Q: What is the starting design, and how does it sit on its target, a bacterial clan AA aspartic protease of the AF_0612 family?

Target: MPGKIMGEVKAKVKLTNPTDDELVRRGQLTADQVRVYETEAVIDTGAVCSVLPIHVVQCLGLTIRAQRVAGYADGRTEAVGVVGVLIDWQGRDTLEDALVLGDEVLIGQTVLEKLDLLVDCQNQRLIPNPAHPDQPVNKVRHLKYEL

Starting antibody Fv: VH: QVQLQQSDAELVKPGASVKISCKASGYPFRYYSMHWVKQKPEQGLEWIGYIRHRSLNTKYNEKFKGKATLTADKSSSTAYMQLNSLTSEDSAVYFCKMGYYLYWGQGTTLTVSS VL: DIVMTQSQKFMSTSLGNRVSVTCKASQNINKFLAWFQQKPGQSPKTLIYSASYRFSGVPDRFTGSGSGTDFTLTINNVQSEDLAEYFCQQFYSLPLTFGGGTKLEIK

This is the structural model for those sequences.
Amino acid sequence: MPGKIMGEVKAKVKLTNPTDDELVRRGQLTADQVRVYETEAVIDTGAVCSVLPIHVVQCLGLTIRAQRVAGYADGRTEAVGVVGVLIDWQGRDTLEDALVLGDEVLIGQTVLEKLDLLVDCQNQRLIPNPAHPDQPVNKVRHLKYEL
Amino acid sequence: QVQLQQSDAELVKPGASVKISCKASGYPFRYYSMHWVKQKPEQGLEWIGYIRHRSLNTKYNEKFKGKATLTADKSSSTAYMQLNSLTSEDSAVYFCKMGYYLYWGQGTTLTVSS
Amino acid sequence: DIVMTQSQKFMSTSLGNRVSVTCKASQNINKFLAWFQQKPGQSPKTLIYSASYRFSGVPDRFTGSGSGTDFTLTINNVQSEDLAEYFCQQFYSLPLTFGGGTKLEIK
């Protein structure tokens, strides 16, 4: 791999407004009224949190529910909005906090871990963890002092 | 506050190359692509391409492949556009732009004259 | 490539009037449209993103509307500083494409 130009890893994801999804479950909204956004998201294993651009947040009708401090390379800091969003990759989904930042949908390491996904760097794609190809497996540690 | 400071106007001869810079400040450079746009009075605005700071990945308008080369320097938060094999058709104002629609640089006028 | 058409190249109005600049996309672009203002001798400035959301610092007399293929920028209570050229841009797919521009003159 020395000397190879690294491309971006992208994956098709579906983003859903979690409030709309809940209202459908409660019989207060029909499925065709749920706000969704499908895109080729950038996968970043070096980032903990996912990010959504403001135009995606607006398209989905997401509410900024909190602020988080982001640090810049020049040492400045800034409060950045946080939204909740449902993220789906090929039928595996999770509810995530995402930062309102950037100009592309970026999927961070937390999503990969929750959905039990790995980056196949050689083919530059997202794949299910080969150890658990049929369904995601999340580790749950035994609580040694509570039982 | 966001600032995009472009390099000074250029007067060059046909066949030469030029490298235009765009220094960014006031935002998290790694999370936004830098776009480049050409403006000629009679032809309006044309998108040239973008570079993503974090990956250095580029995308080009097919019309500008081979004409423009986009690069960036992470340590200085500066994006560059090199234009090669200049002709009078390359005389224009060139803008850098943060992301798809956010902030514009002040523009760099390129004049290609024999 | 998605063609963006601004059918009116020039418009003229008086102070205090309402004016509408139209932009038509050659295919459905959802709401992925931005409006820019370029005053004479200046760089463009962002007015509207996502078809209807005002960018930071933009007066509320500027409003955007539309989705799909037909979009409108409305300027209420036109001021003398609104003398500019107005461009739409789609950001639905690459390559990004712009309308041809509409020059607003103030009588």

A: The structures and binding effects are all computed, so treat them as plausible estimates rather than measurements. Numbering is sequential along each chain.

Heavy-chain Tyr31, Tyr32 and Ser33 in CDR-H1 lie along the target's Leu101 to Asp103 loop. Heavy-chain Arg30 forms a salt bridge with target Asp44, and CDR-H2 faces target Glu8 and Glu104. The light chain meets the target's helical Ile54, His55 and Gln58, while CDR-H3 reaches both loop and helix. This is the first template, the running best against which each mutant is compared.

Q: Light-chain Tyr53 rests against target Gln58. What does p.Tyr53Asn do?

A: Predicted affinity is about the same, so the template stays. Asparagine keeps the contact and adds a hydrogen bond, which may just offset losing the ring.

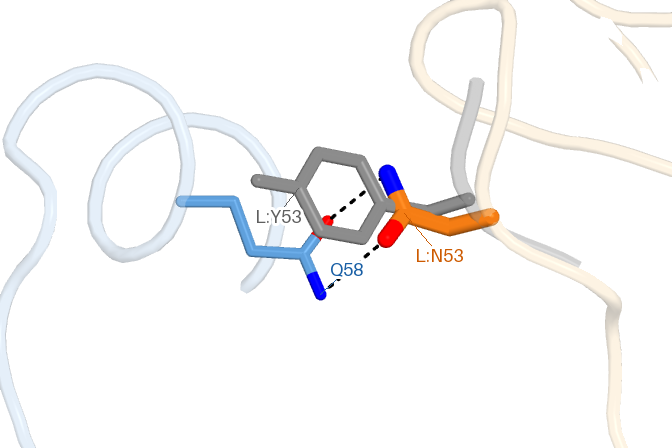
Light-chain p.Tyr53Asn beside target Gln58, with the old side chain gray, the new one orange and target residues blue. These views use one predicted model apiece and draw its polar contacts as dashes; the text counts only contacts that most of the models share.

Q: And heavy-chain p.Tyr27Phe/p.Ser55Tyr? Tyr27 has no stable contact, while Ser55 hydrogen-bonds to target Glu8.

A: This mutant is predicted to bind more weakly. The phenylalanine grazes target Arg76. The new tyrosine lies against target Gly7 and Glu8 without the hydrogen bond, a possible source of the loss.

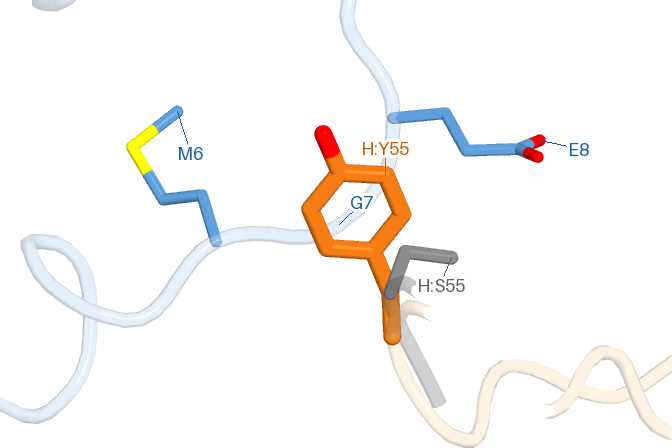
Heavy-chain p.Ser55Tyr beside target Met6, Gly7 and Glu8.

Q: What about heavy-chain p.Gly99Asn with light-chain p.Phe32Tyr/p.Tyr49His? On the target, the glycine brushes Asp103, the phenylalanine contacts Tyr37 and His55, and the tyrosine meets Ile54.

A: These are expected to reduce affinity greatly. No reliable pose emerges, so contacts cannot explain why.

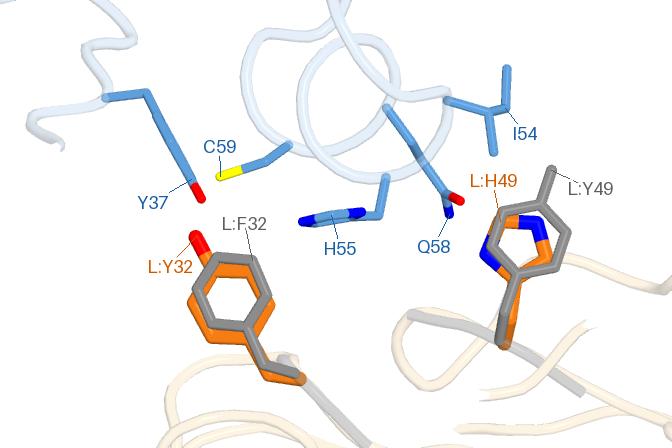
Light-chain p.Phe32Tyr/p.Tyr49His near target Tyr37, Ile54 and His55.

Q: Light-chain Phe91 sits against target His55. How does p.Phe91Tyr fare?

A: It is predicted to bind more weakly. The contact persists, leaving the cause unclear; perhaps the added hydroxyl is poorly accommodated.

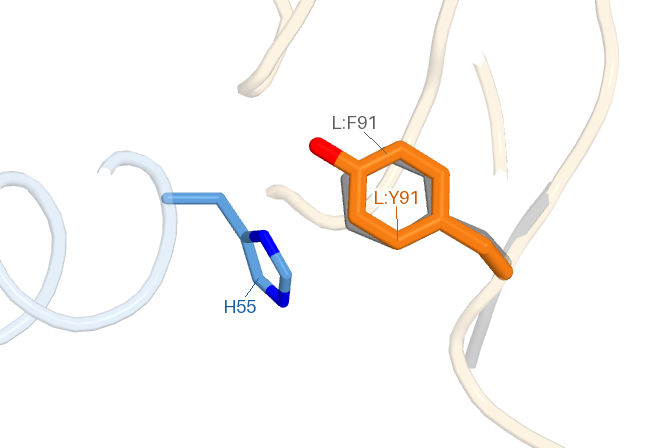
Light-chain p.Phe91Tyr beside target His55.

Q: What of heavy-chain p.Tyr31Asn/p.Tyr32Gln with light-chain p.Tyr53Arg? The heavy-chain tyrosines cover target Val51 and Leu101 to Asp103, and the light-chain one meets target Gln58.

A: A large drop in affinity is expected, and the pose is uncertain. Removing two rings from the target loop is a plausible cause, though no mutation is isolated.

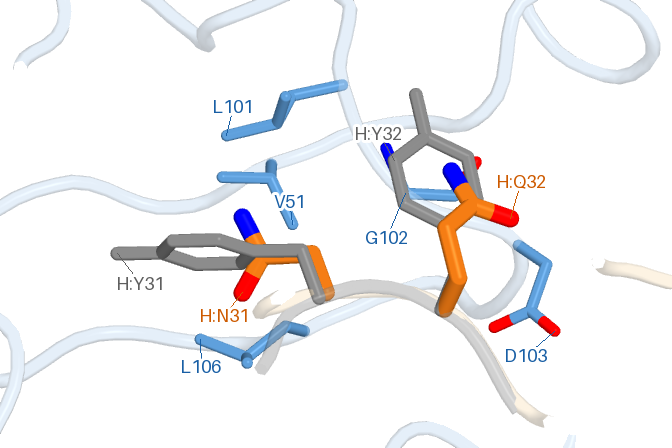
Heavy-chain p.Tyr31Asn/p.Tyr32Gln laid onto the template's pose, near target Val51 and Leu101 to Asp103.

Q: Heavy-chain Gly26 and Tyr27 make no lasting target contact. What happens with p.Gly26Asp/p.Tyr27Gly?

A: The mutant is predicted to bind much more weakly and cannot be placed reliably. Glycine permits unusual backbone angles, so moving it might reshape CDR-H1.

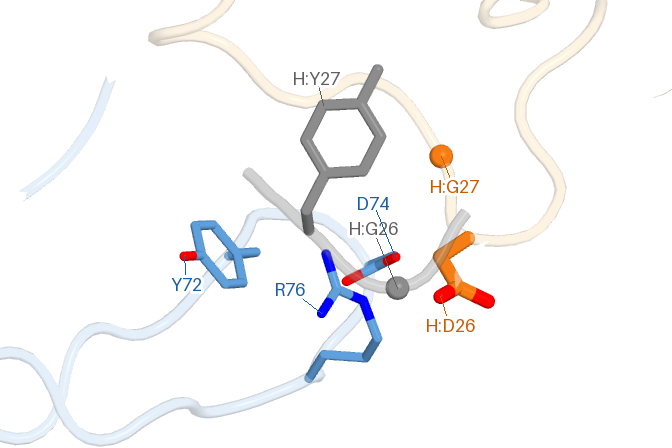
Heavy-chain p.Gly26Asp/p.Tyr27Gly near target Tyr72, Asp74 and Arg76.

Q: And heavy-chain p.Tyr32Trp with light-chain p.Phe32Leu/p.Phe91Arg? The tyrosine hydrogen-bonds to the backbone of target Gly102, and both phenylalanines contact target His55.

A: They are expected to reduce affinity sharply. With no dependable pose, disruption at either patch is only a guess.

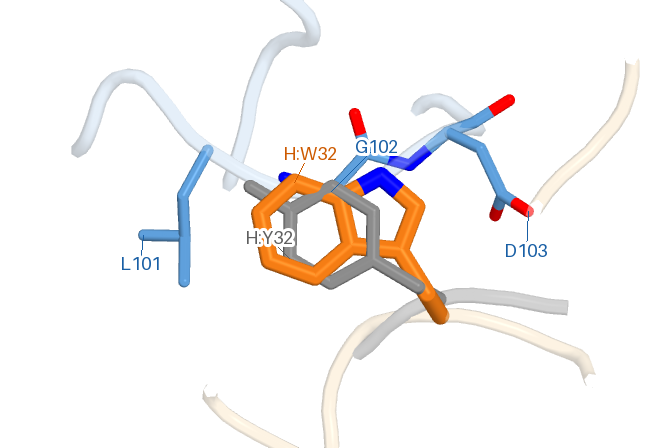
Heavy-chain p.Tyr32Trp beside target Leu101, Gly102 and Asp103.

Q: What does light-chain p.Tyr53Phe do, where the tyrosine meets target Gln58?

A: Predicted binding is essentially unchanged, and the template stays. The ring still meets that glutamine, suggesting the hydroxyl is dispensable.

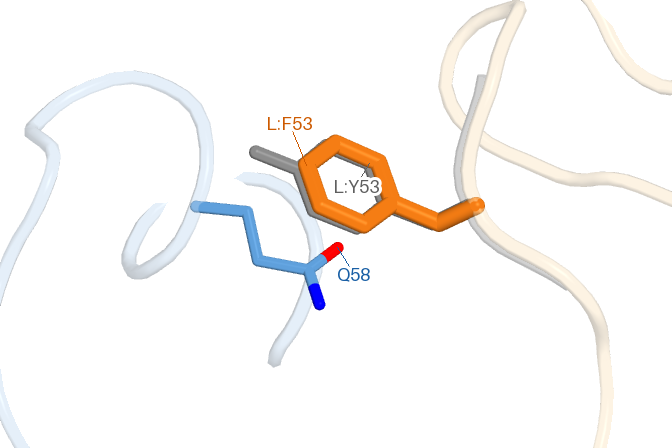
Light-chain p.Tyr53Phe beside target Gln58.

Q: Light-chain Tyr49, in the framework, contacts target Ile54. What about p.Tyr49Trp?

A: Little change in affinity is expected, and it is not kept. Tryptophan reaches both target Ile54 and Gln58, but heavy-chain Lys59 now nears target Lys10, and repulsion might cancel any gain.

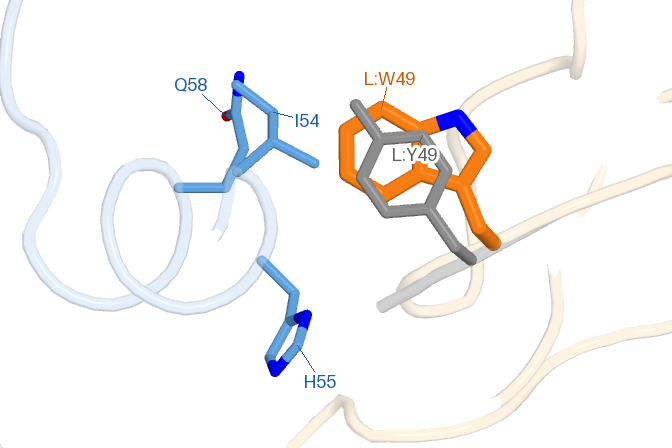
Light-chain p.Tyr49Trp beside target Ile54, His55 and Gln58.

Q: How about heavy-chain p.Tyr32Asn/p.Arg52Asn? The tyrosine lies along the target loop, and the arginine forms salt bridges with target Glu8 and Glu104.

A: This mutant is predicted to bind far more weakly. Its pose is unresolved, but asparagine presumably replaces neither the ring's packing nor the positive charge.

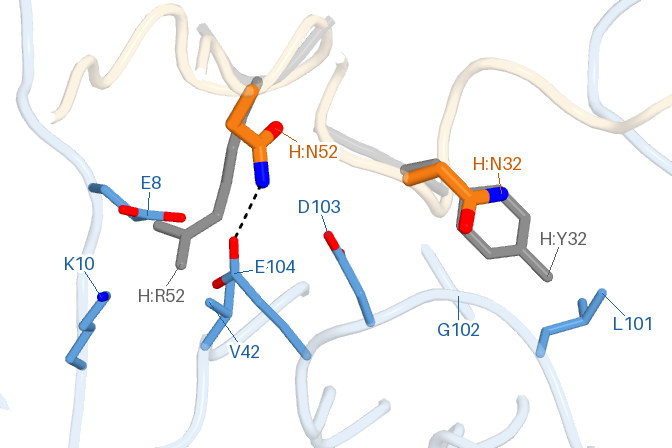
Heavy-chain p.Tyr32Asn/p.Arg52Asn near target Glu8 and Leu101 to Glu104.

Q: What of heavy-chain p.Arg52Lys/p.Asn57Val with light-chain p.Phe91Trp? The arginine pairs with those glutamates, the asparagine touches target Glu8, and the phenylalanine meets target His55.

A: Together they are expected to enhance affinity, and this becomes the template. Lysine keeps both salt bridges, while valine and tryptophan keep their predecessors' partners. The fit may be closer, but the contacts single out no mutation.

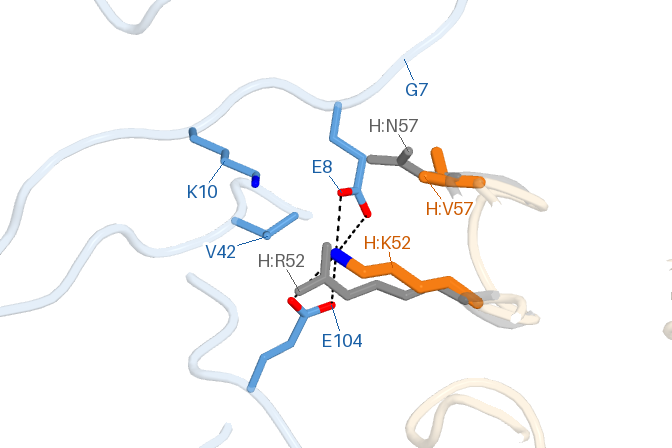
Heavy-chain p.Arg52Lys/p.Asn57Val near target Glu8, Lys10 and Glu104.

Q: Heavy-chain Leu102 in CDR-H3 has no consistent target contact. What does p.Leu102Trp do?

A: The mutant is predicted to bind more tightly and becomes the template. Tryptophan reaches target Ile54, probably burying more hydrophobic surface.

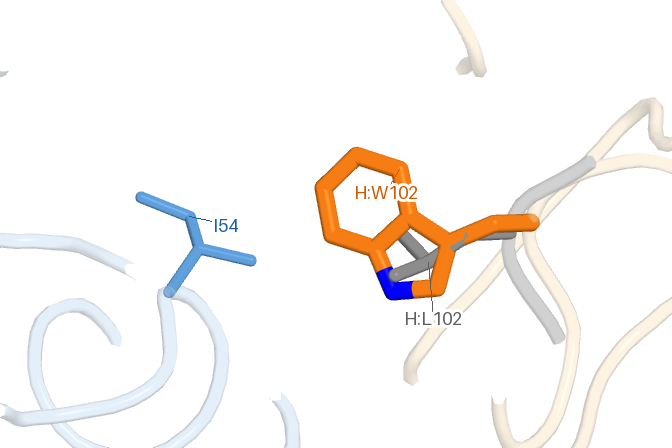
Heavy-chain p.Leu102Trp beside target Ile54.

Q: And heavy-chain p.Tyr32Phe/p.Val57Leu with light-chain p.Tyr49Leu? The heavy-chain tyrosine bonds to target Gly102, and the valine touches target Glu8. The light-chain tyrosine meets target Ile54 and now hydrogen-bonds to target Gln58.

A: Expected affinity falls steeply. Phenylalanine loses the bond to target Gly102 and contact with target Leu101. Heavy-chain Leu57 keeps its partner, but light-chain Leu49 only skims the helix. Elsewhere, heavy-chain Tyr101 gains a hydrogen bond to target His55, and heavy-chain Arg54 leaves target Leu106. Either tyrosine's loss could be responsible.

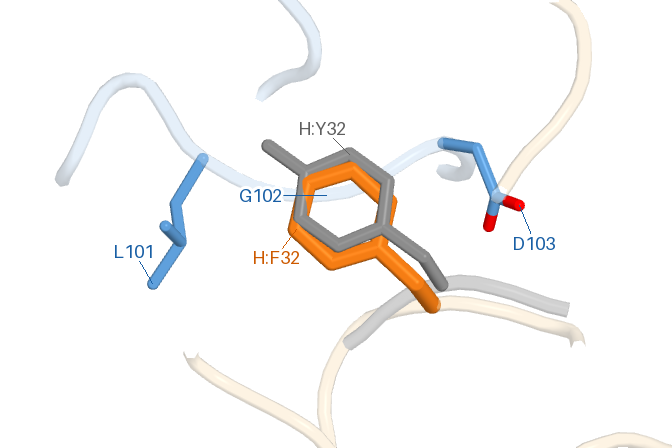
Heavy-chain p.Tyr32Phe beside target Leu101, Gly102 and Asp103.

Q: What about heavy-chain p.Arg30Asn/p.Arg54Pro/p.Leu56Ala? In this template, Arg30 pairs with target Asp44, Arg54 pairs with target Glu8 and Glu104, and Leu56 brushes target Met6.

A: These are expected to reduce affinity. Asparagine and proline hold no contact, alanine grazes target Ile5, and heavy-chain Tyr31 loses target Val51. The missing salt bridges are a likely cause.

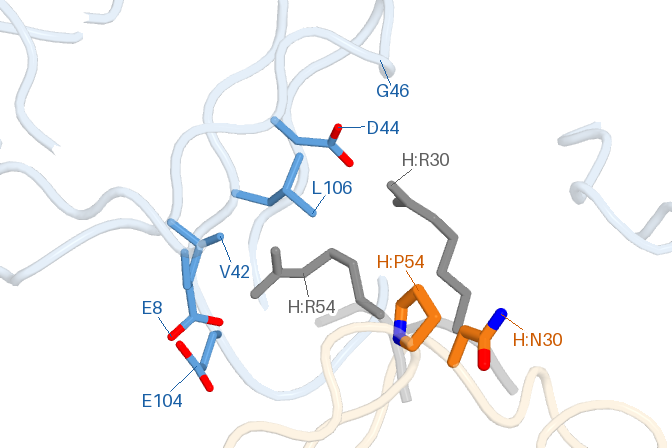
Heavy-chain p.Arg30Asn/p.Arg54Pro near target Glu8, Asp44 and Glu104.

Q: Heavy-chain Ser33 hydrogen-bonds to target Asp103 through both backbone and side chain. How does p.Ser33Arg fare?

A: It is predicted to bind more weakly, despite keeping the backbone bond and gaining salt bridges to target Asp103 and Glu104. Perhaps the site suits serine's short hydrogen bond better than a bulky charge.

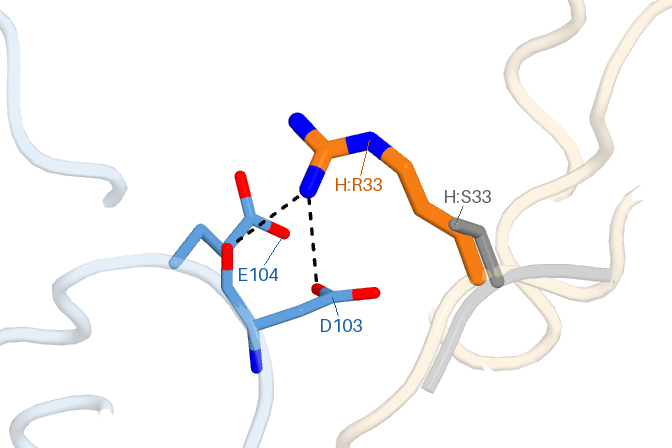
Heavy-chain p.Ser33Arg beside target Asp103 and Glu104.

Q: And heavy-chain p.Pro28Phe/p.Tyr32Gln/p.Arg54Met? The proline contacts target Tyr72 and Leu101, the tyrosine lines the target loop, and the arginine pairs with target Glu8 and Glu104.

A: Much weaker binding is predicted, with no trustworthy pose. Losing the tyrosine ring and the charge may both contribute.

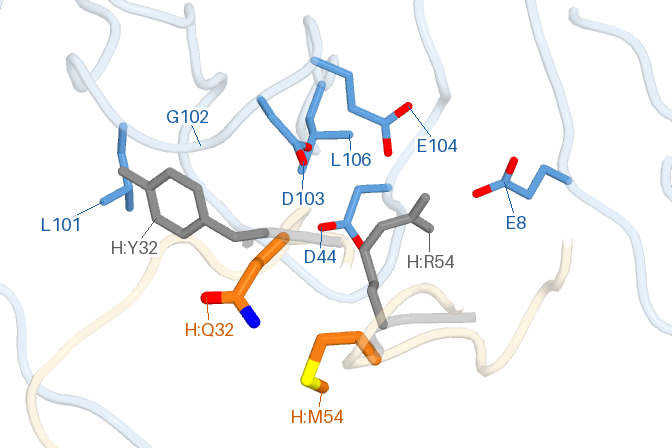
Heavy-chain p.Tyr32Gln/p.Arg54Met laid onto the template's pose, near target Glu8 and Leu101 to Glu104.

Q: What of heavy-chain p.Tyr101Trp with light-chain p.Lys31Asn? The tyrosine now only grazes target Ile54 and His55, and the lysine has no stable contact.

A: This pair is expected to enhance affinity and joins the template. Tryptophan settles against target Ile54, while asparagine still holds no contact. Added packing is the likelier explanation, though neither mutation appears alone.

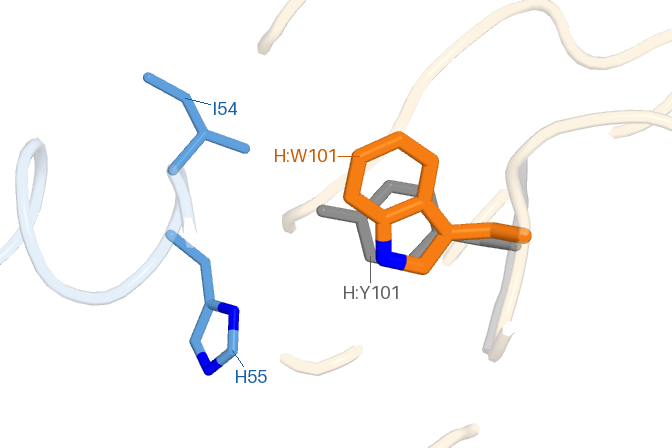
Heavy-chain p.Tyr101Trp beside target Ile54 and His55.

Q: Which design is best overall?

A: That latest template, which has a confidently modelled interface and is predicted to bind far more tightly than the start. It carries heavy-chain p.Arg52Lys/p.Asn57Val/p.Tyr101Trp/p.Leu102Trp and light-chain p.Lys31Asn/p.Phe91Trp.

Its sequence: VH: QVQLQQSDAELVKPGASVKISCKASGYPFRYYSMHWVKQKPEQGLEWIGYIKHRSLVTKYNEKFKGKATLTADKSSSTAYMQLNSLTSEDSAVYFCKMGYWWYWGQGTTLTVSS VL: DIVMTQSQKFMSTSLGNRVSVTCKASQNINNFLAWFQQKPGQSPKTLIYSASYRFSGVPDRFTGSGSGTDFTLTINNVQSEDLAEYFCQQWYSLPLTFGGGTKLEIK

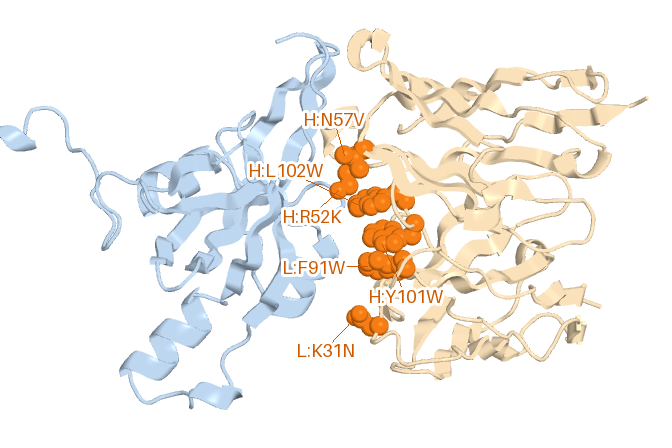
The whole final complex, with the target pale blue, the binder pale orange and side chains that differ from the start as orange spheres.

Q: What does this target want from a binder?

A: Along the target's Leu101 to Asp103 loop, the predictions favor heavy-chain Tyr31 and Tyr32 for packing and hydrogen bonds, with a small, polar Ser33. They favor positive heavy-chain residues at 30, 52 and 54, facing target Asp44, Glu8 and Glu104. At the helix they favor aromatics: heavy-chain Trp101 and Trp102 and light-chain Tyr49 on target Ile54, and light-chain Phe32 and Trp91 on target His55. Light-chain position 53 tolerates asparagine or phenylalanine.

They disfavor heavy-chain Arg33 and light-chain Tyr91. Replacing heavy-chain Tyr32, removing those positive charges or moving heavy-chain Gly26 also looks best avoided, although that evidence comes only from combined mutations.